Q: The target is the ferrous iron transporter FeoA-like domain-containing protein.

Target sequence: MDLTSLQKGQQAKVKGIKEGCPYEIKQRLLDLGFVHGAAIRIQNISPLGDPIAYEIHRTLICLRKEDALYVGIEIKEGNKDDK

Starting minibinder sequence: GISAEEAYLRLWAAAVAEEDPEIIIAVFLGNGLDPLFESPEEIREMVRFIRENRALVEELYRIAREAREKGSEKLREEALRFAARLMEKFRASQ

Here is the predicted structure of the unmutated complex.
């Protein structure tokens, strides 16, 4: 599961950066705290739907879909089956 | 100049800063980490511009949301051109 699967209102944890991510992008994501176990959520979705602003470590990181695809996640909570 | 897409991004990022001014904003635009803003002062100036031009920013958002809902490339291009026009207005006010 990658970051593009996250919906507003859900909480997730970063699993890591997927293989195939360009080295420079991978290093930047790691420097910004996209490391195993980091909590991440959607803060804002731009009105065109891309990019999306993610909150990680109280920092707002805006990623385009093509970059967000490299971030592996696990949805941790907030996915209740009832309404 | 900046591109219409960058104008859209700047306006959106500033609007987010207005709604959540205590959040630290770091905008990552791919592999360059190109900052959208050169200083906190620039962000504040854009937030003030948004407040003074609320109706136009809301119109930009309306067009952009419609473009997304309909999957319309024509409306997407219209939204981006509108954003570029707003950015021109912002720069003229500086």
């Amino acid at each position: 599961m990658d970051l593009t699967s996250l919906q507003k209102g859900q909480q997730a944890k970063v699993k890591g950066i997927k293989e195939g991510c360009p080295y420079e992008i991978k290093q930047r994501l790691l420097d910004l705290g996209f490391v195993h176990g980091a909590a991440i959520r959607i803060q804002n979705i731009s009105p065109l739907g891309d990019p999306i602003a993610y909150e990680i470590h109280r920092t707002l990181i805006c990623l385009r879909k093509e970059d967000a695809l490299y971030v592996g996640i696990e949805i941790k909570e907030g996915n209740k089956d009832d309404k | 100049g900046i591109s219409a897409e960058e104008a859209y991004l700047r306006l959106w990022a500033a609007a987010v800063a207005e709604e959540d001014p205590e959040i630290i904003i770091a905008v990552f635009l791919g592999n360059g980490l190109d900052p959208l803003f050169e200083s906190p002062e620039e962000i504040r100036e854009m937030v003030r511009f948004i407040r003074e031009n609320r109706a136009l920013v809301e119109e930009l958002y309306r067009i952009a949301r419609e473009a997304r809902e309909k999957g319309s490339e024509k409306l997407r291009e219209e939204a981006l051109r509108f954003a570029a026009r707003l950015m021109e207005k912002f720069r003229a006010s500086q």

A: All structures and binding effects described here are computed predictions, not measurements.

Q: How does putting asparagine in place of Asp20 and tyrosine in place of Ile23 alter the binder's interaction with the target?

A: The predicted interaction is enhanced, and this mutant becomes the current lead. Both positions lie in a loop. Asp20 only grazes target Gln43, whereas asparagine hydrogen-bonds to it and rests against target Leu60. Tyrosine keeps isoleucine's contact with that leucine, reaches target Arg58 and hydrogen-bonds to target Glu55. The broader ring and new polar pairings plausibly help, though neither mutation is tested alone.

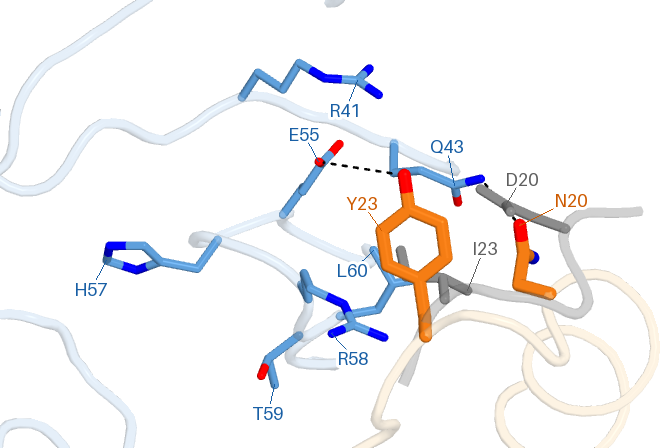
Asparagine in place of Asp20 and tyrosine in place of Ile23, old side chains gray and new ones orange, with target residues including Gln43, Glu55 and Leu60 in blue. Throughout, dashed lines are the polar contacts of just the one model drawn; a bond that most other predictions lack is treated as absent in the text.

Q: How is the thermodynamic favourability of binding affected by histidine in place of Gly30 and tryptophan in place of Ala64?

A: It is predicted to fall sharply, so both are dropped. Ala64, on the binder's second helix, fits against target Pro47 and Leu48. Tryptophan keeps only the proline contact, suggesting it is too bulky to settle there. In the loop, Gly30 brushes target Arg64 and Asp67, while histidine finds no lasting partner.

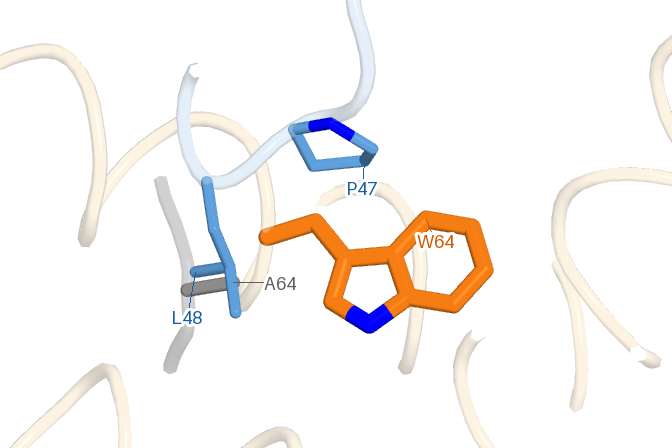
Tryptophan in place of Ala64, beside target Pro47 and Leu48.

Q: Aspartate in place of Leu9 and arginine in place of Ala26: gain, loss or wash?

A: A predicted gain, and both join the current lead. On the first helix, position 9 trades a nonpolar contact with target Pro51 for a salt bridge to target Arg64. On the binder's strand, Arg26 keeps the backbone hydrogen bonds to target Leu60 and Cys62, and also lies against target Thr59 and Ile61. The charge pairing, the added packing or both could be responsible.

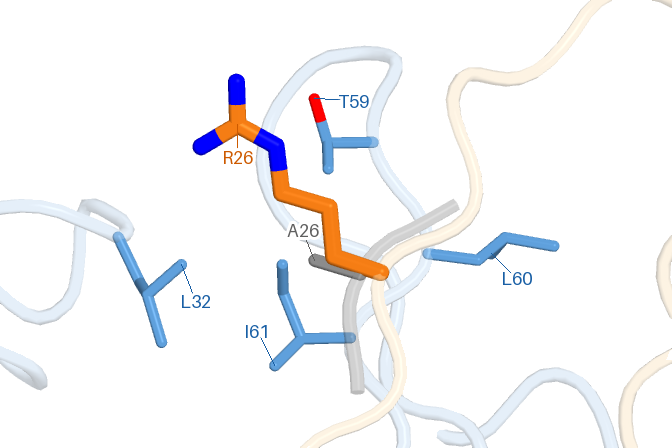
Arginine in place of Ala26, with target Thr59, Leu60 and Ile61.

Q: Is binding lower or higher with serine in place of Arg26 and tyrosine in place of Phe28?

A: Neither; predicted binding is essentially the same, and the current lead stays. Serine gives up the packing against target Thr59 and Ile61 but preserves the backbone hydrogen bonds. In the following loop, tyrosine copies phenylalanine, touching target Leu32 and pairing with the backbone of target Cys62. This suggests that the arginine side chain is dispensable.

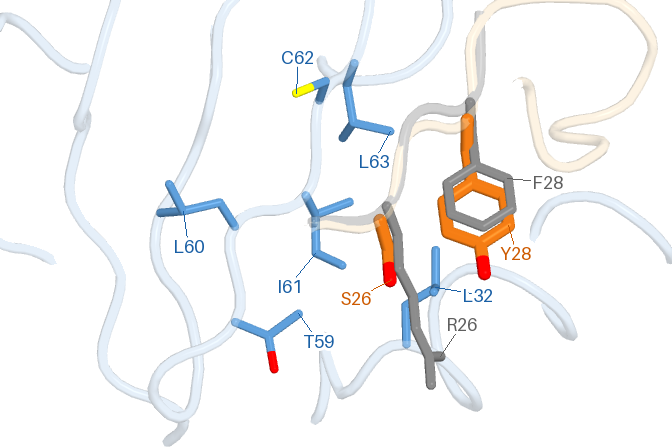
Serine in place of Arg26 and tyrosine in place of Phe28, near target Leu32, Ile61 and Cys62.

Q: Would threonine in place of Trp12 and alanine in place of Tyr23 be worth keeping?

A: No, modelled binding declines. From the first helix, Trp12 hydrogen-bonds to target Asn44 and spreads over target Ser46, Pro51, Ile52, Ala53 and Cys62. Threonine reaches only target Ser46 and Pro47. Alanine at 23 retains just target Leu60. Removing both large rings probably leaves too much of the surface uncovered.

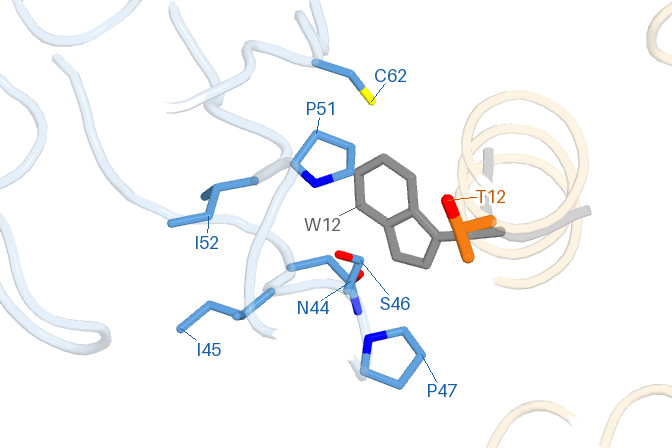
Threonine in place of Trp12, with target Asn44, Ser46, Pro47 and Pro51.

Q: With aspartate in place of Tyr23 and leucine in place of Tyr61, is the mutant a stronger or weaker binder than the current lead?

A: A much weaker one in the predictions, with no reliable placement on the target, so its new contacts are unknown. In the current lead, Tyr23 hydrogen-bonds to target Glu55, and Tyr61 on the second helix leans on target Pro47. Aspartate might be repelled by that glutamate, and leucine might cover the proline less well than a ring does.

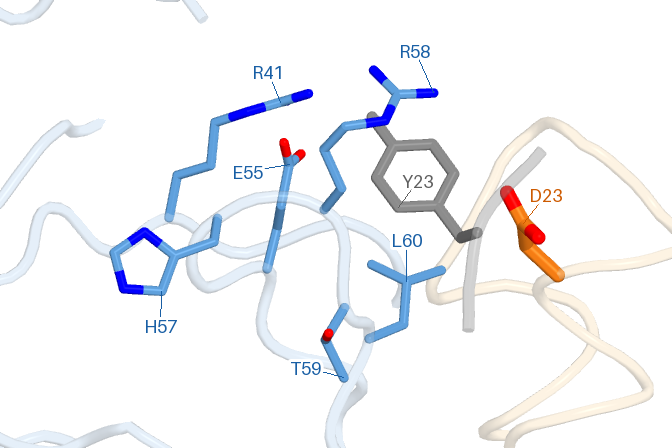
Aspartate in place of Tyr23, overlaid on the current lead's pose near target Glu55 and Arg58.

Q: What do alanine in place of the binder's Ile25 and glycine in place of its Leu33 do to the interaction?

A: They are predicted to diminish it. The strand's Ile25 touches target Leu60, a contact alanine does not hold. Leu33, in a loop, nestles among target Ile25, Arg28, Leu29 and Asp67, whereas glycine keeps only a backbone hydrogen bond to that arginine. Lost hydrophobic packing is a likely cause, and binder Trp12 also loses its hydrogen bond.

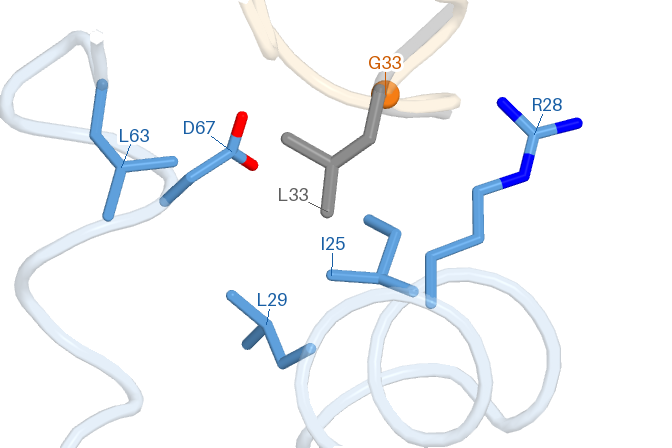
Glycine in place of Leu33, with target Ile25, Arg28, Leu29 and Asp67.

Q: Does binding become more or less favourable with alanine in place of Glu22 and phenylalanine in place of Leu80?

A: Far less favourable, as computed, and no dependable bound arrangement emerges. The loop residue Glu22 has no stable target contact, and Leu80 on the third helix merely skims target Leu48. The contacts do not explain so large a loss.

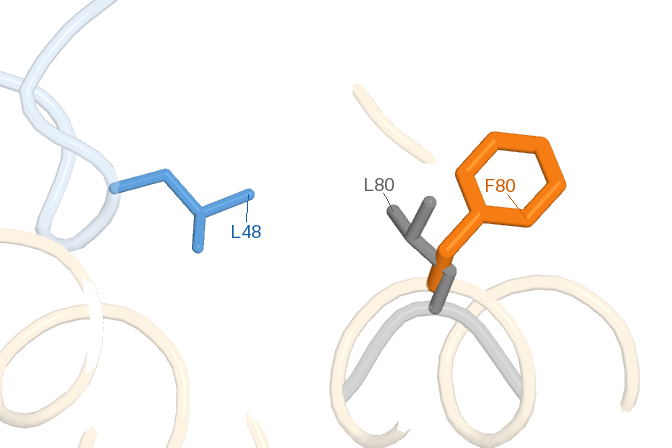
Phenylalanine in place of Leu80, overlaid on the current lead's pose near target Leu48.

Q: A quick check on phenylalanine in place of the binder's Leu29 and glutamine in place of Tyr61: gain, loss or wash?

A: A predicted loss. In its loop, binder Leu29 meets target Pro51, Leu63 and Arg64, but phenylalanine misses the leucine. Glutamine hardly reaches target Pro47, and binder Tyr8 loses its hydrogen bond to target Ser46. A flexible polar side chain is probably a poorer partner for proline than an aromatic face, although either mutation could contribute.

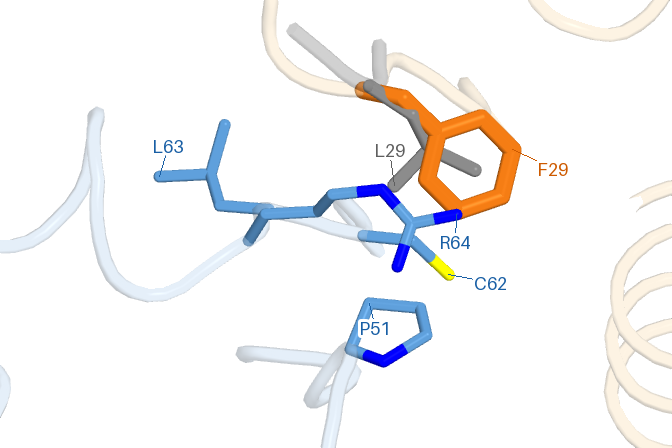
Phenylalanine in place of binder Leu29, with target Pro51, Leu63 and Arg64.

Q: Is binding higher or lower with isoleucine in place of Tyr23 and asparagine in place of the binder's Ile25?

A: Lower, by prediction. Returning to isoleucine removes the hydrogen bond to target Glu55 and the contact with target Arg58. Asparagine at 25 touches target Thr59 instead of the nonpolar Leu60. Next door, binder Arg26 loses its backbone bond to target Cys62, so the strand pairing may be loosening.

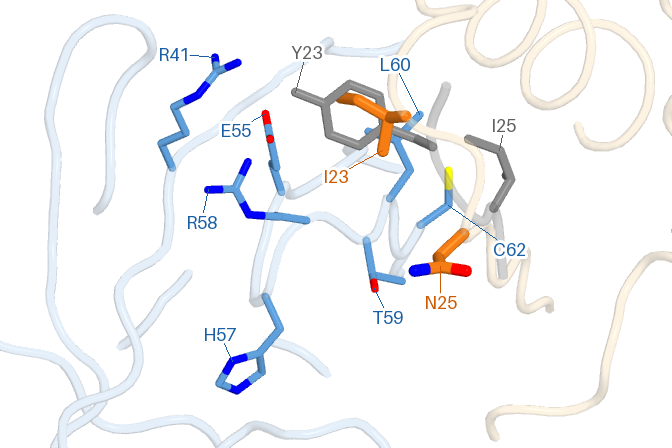
Isoleucine in place of Tyr23 and asparagine in place of binder Ile25, near target Glu55, Thr59 and Leu60.

Q: If leucine in place of Trp12 and alanine in place of Arg26 were adopted, would they be worth keeping?

A: No, expected binding declines steeply, and the mutant's position on the target is uncertain. Leucine cannot supply tryptophan's hydrogen bond to target Asn44 or its broad face, and alanine lacks arginine's reach toward target Thr59 and Ile61. Since the starting design pairs its strand with alanine at 26, losing tryptophan seems the likelier cause.

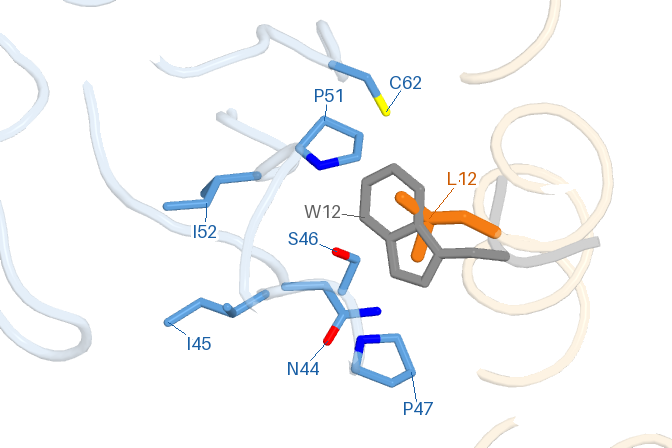
Leucine in place of Trp12, with target Asn44, Pro51, Ile52 and Cys62.

Q: Which describes the mutant with leucine in place of Ala4 and glutamine in place of Asp9: stronger than the current lead, or weaker?

A: Weaker, as modelled. Position 4 on the first helix makes no persistent target contact with either side chain. Glutamine at 9 touches target Pro51 and Arg64 but, being neutral, cannot form the salt bridge. Binder Trp12 also loses its hydrogen bond. The result is consistent with a useful role for negative charge at 9.

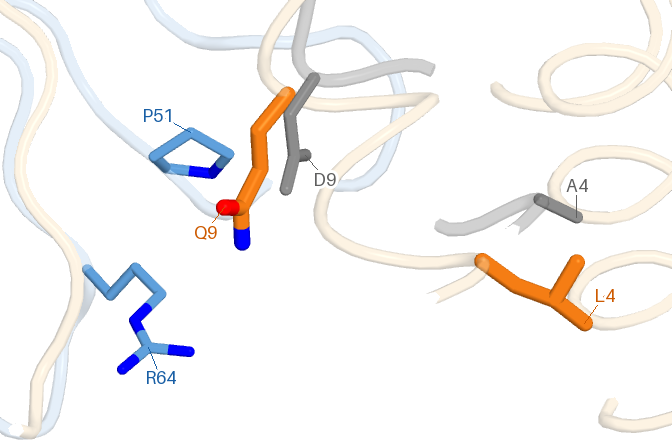
Leucine in place of Ala4 and glutamine in place of Asp9, with target Pro51 and Arg64.

Q: How does the interaction change with arginine in place of the binder's Ile25 and glycine in place of Leu33?

A: The computed interaction is diminished. Arginine makes only glancing contact with target Leu60, and glycine again gives up the packing around target Ile25 and Leu29. Binder Ile24 loses its backbone bond to target Leu60 as well. Both mutants with Gly33 fare worse, but both also alter position 25, so the effects cannot be separated.

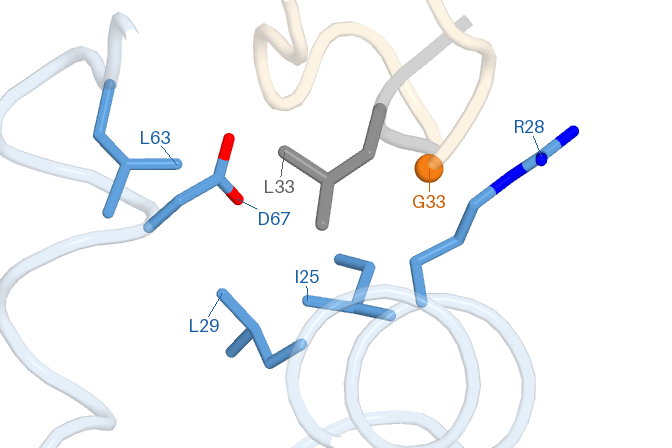
Glycine in place of Leu33, beside target Ile25, Arg28 and Leu29.

Q: What happens to the favourability of binding with aspartate in place of Gly32 and arginine in place of Ala64?

A: It drops greatly in the predictions, leaving no trustworthy complex to inspect. In the current lead, the loop residue Gly32 makes a backbone hydrogen bond to target Arg28, and Ala64 sits against target Pro47 and Leu48. Aspartate may restrict a loop shape that glycine allows, while a long, charged arginine may crowd that nonpolar pair.

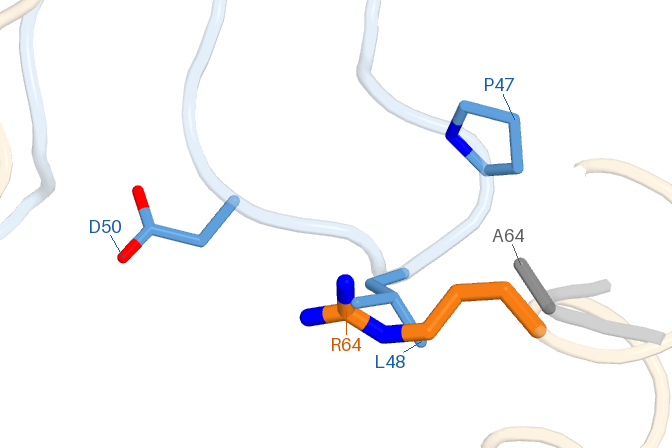
Arginine in place of Ala64, overlaid on the current lead's pose near target Pro47, Leu48 and Asp50.

Q: Gain, loss or wash for asparagine in place of Leu33 and leucine in place of Ala64?

A: A large predicted loss, again without a credible bound position. Asparagine puts a polar amide where Leu33 meets the hydrophobic target Ile25 and Leu29. Leucine at 64 matches the nonpolar character of target Pro47 and Leu48 but may be too big. Tryptophan, arginine and leucine at 64 all accompany large losses, which suggests a size limit, though each comes with another mutation.

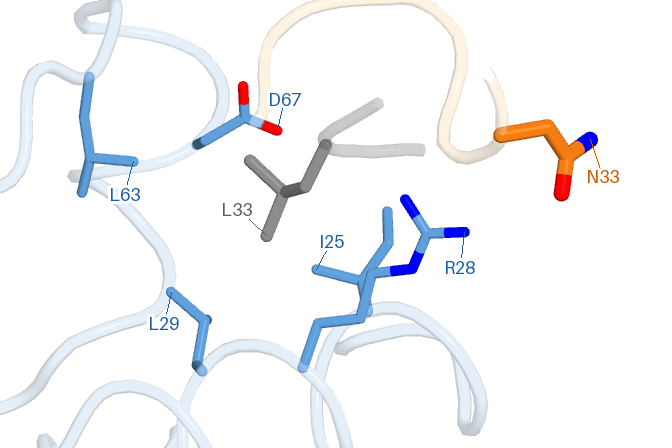
Asparagine in place of Leu33, overlaid on the current lead's pose near target Ile25, Arg28 and Leu29.

Q: Is binding lower or higher with tryptophan in place of Tyr23 and histidine in place of Ile24?

A: Neither; it is computed to be about the same, so the current lead stands. Tryptophan covers target Glu55, Arg58, Thr59 and Leu60 as tyrosine does, without the hydrogen bond. On the strand, histidine loses isoleucine's contact with target Thr59 and its backbone bond to target Leu60. Aromatic coverage at 23 may matter more than the hydroxyl, or the two mutations may offset each other.

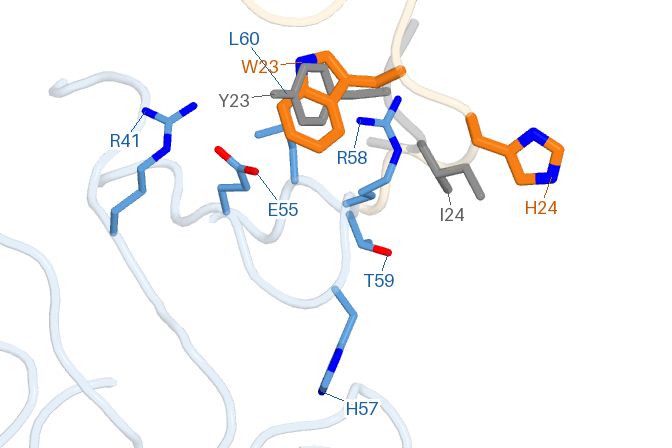
Tryptophan in place of Tyr23 and histidine in place of Ile24, near target Glu55, Arg58, Thr59 and Leu60.

Q: Would proline in place of Phe28 and phenylalanine in place of Tyr61 be worth keeping?

A: Yes, predicted binding improves greatly, and both enter the current lead. Proline keeps the contact with target Leu32 and adds target Ile61, although, lacking an amide hydrogen, it gives up the backbone bond to target Cys62. Binder Leu29 gains a backbone hydrogen bond to target Arg64, while binder Ile25 leaves target Leu60 and binder Gly30 loses its bond to target Asp67. Phenylalanine still covers target Pro47. Proline may hold the loop in a helpful shape, but its share of the gain is not isolated.

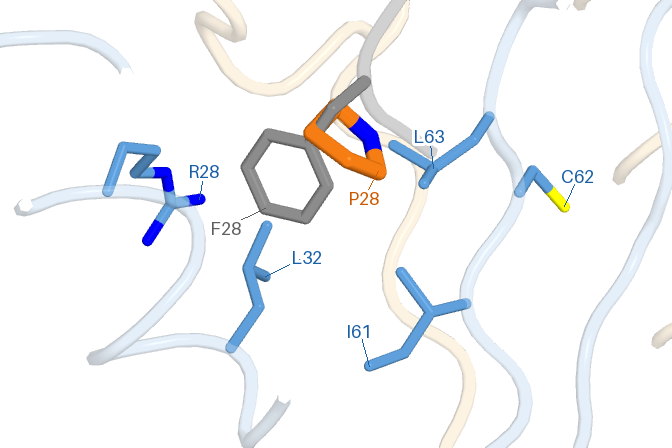
Proline in place of Phe28, with target Leu32, Ile61 and Cys62.

Q: Which design ranks best overall?

A: That mutant, which is predicted to bind far better than the start. It carries Asp9, Asn20, Tyr23, Arg26, Pro28 and Phe61.

Its sequence: GISAEEAYDRLWAAAVAEENPEYIIRVPLGNGLDPLFESPEEIREMVRFIRENRALVEELFRIAREAREKGSEKLREEALRFAARLMEKFRASQ

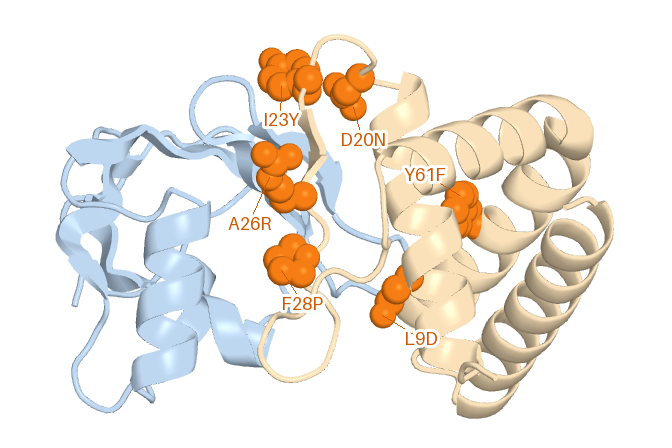
The whole final complex, with the target pale blue, the binder pale orange and side chains that differ from the start as orange spheres.

Q: What does this target want from a binder?

A: The predictions favour a strand whose backbone, at binder positions 24 and 26, pairs with target Arg58, Leu60 and Cys62, with some freedom in the side chains at those two positions. Around it they favour a large aromatic at 23 beside target Glu55, and hydrophobic side chains at 25, 29 and 33. The best design also has a neutral amide at 20 for target Gln43 and proline at 28 against target Leu32 and Ile61.

On the helices, they favour tryptophan at 12 across the patch around target Asn44 and Pro51, and a negative charge at 9 facing target Arg64. The target's Pro47 and Leu48 loop appears best met by an aromatic ring at 61 and a small alanine at 64.

They disfavour bulk at 64, smaller side chains at 12 or 23, and glycine or a polar residue at 33. Because the mutations come in pairs, each preference for a single position remains an inference.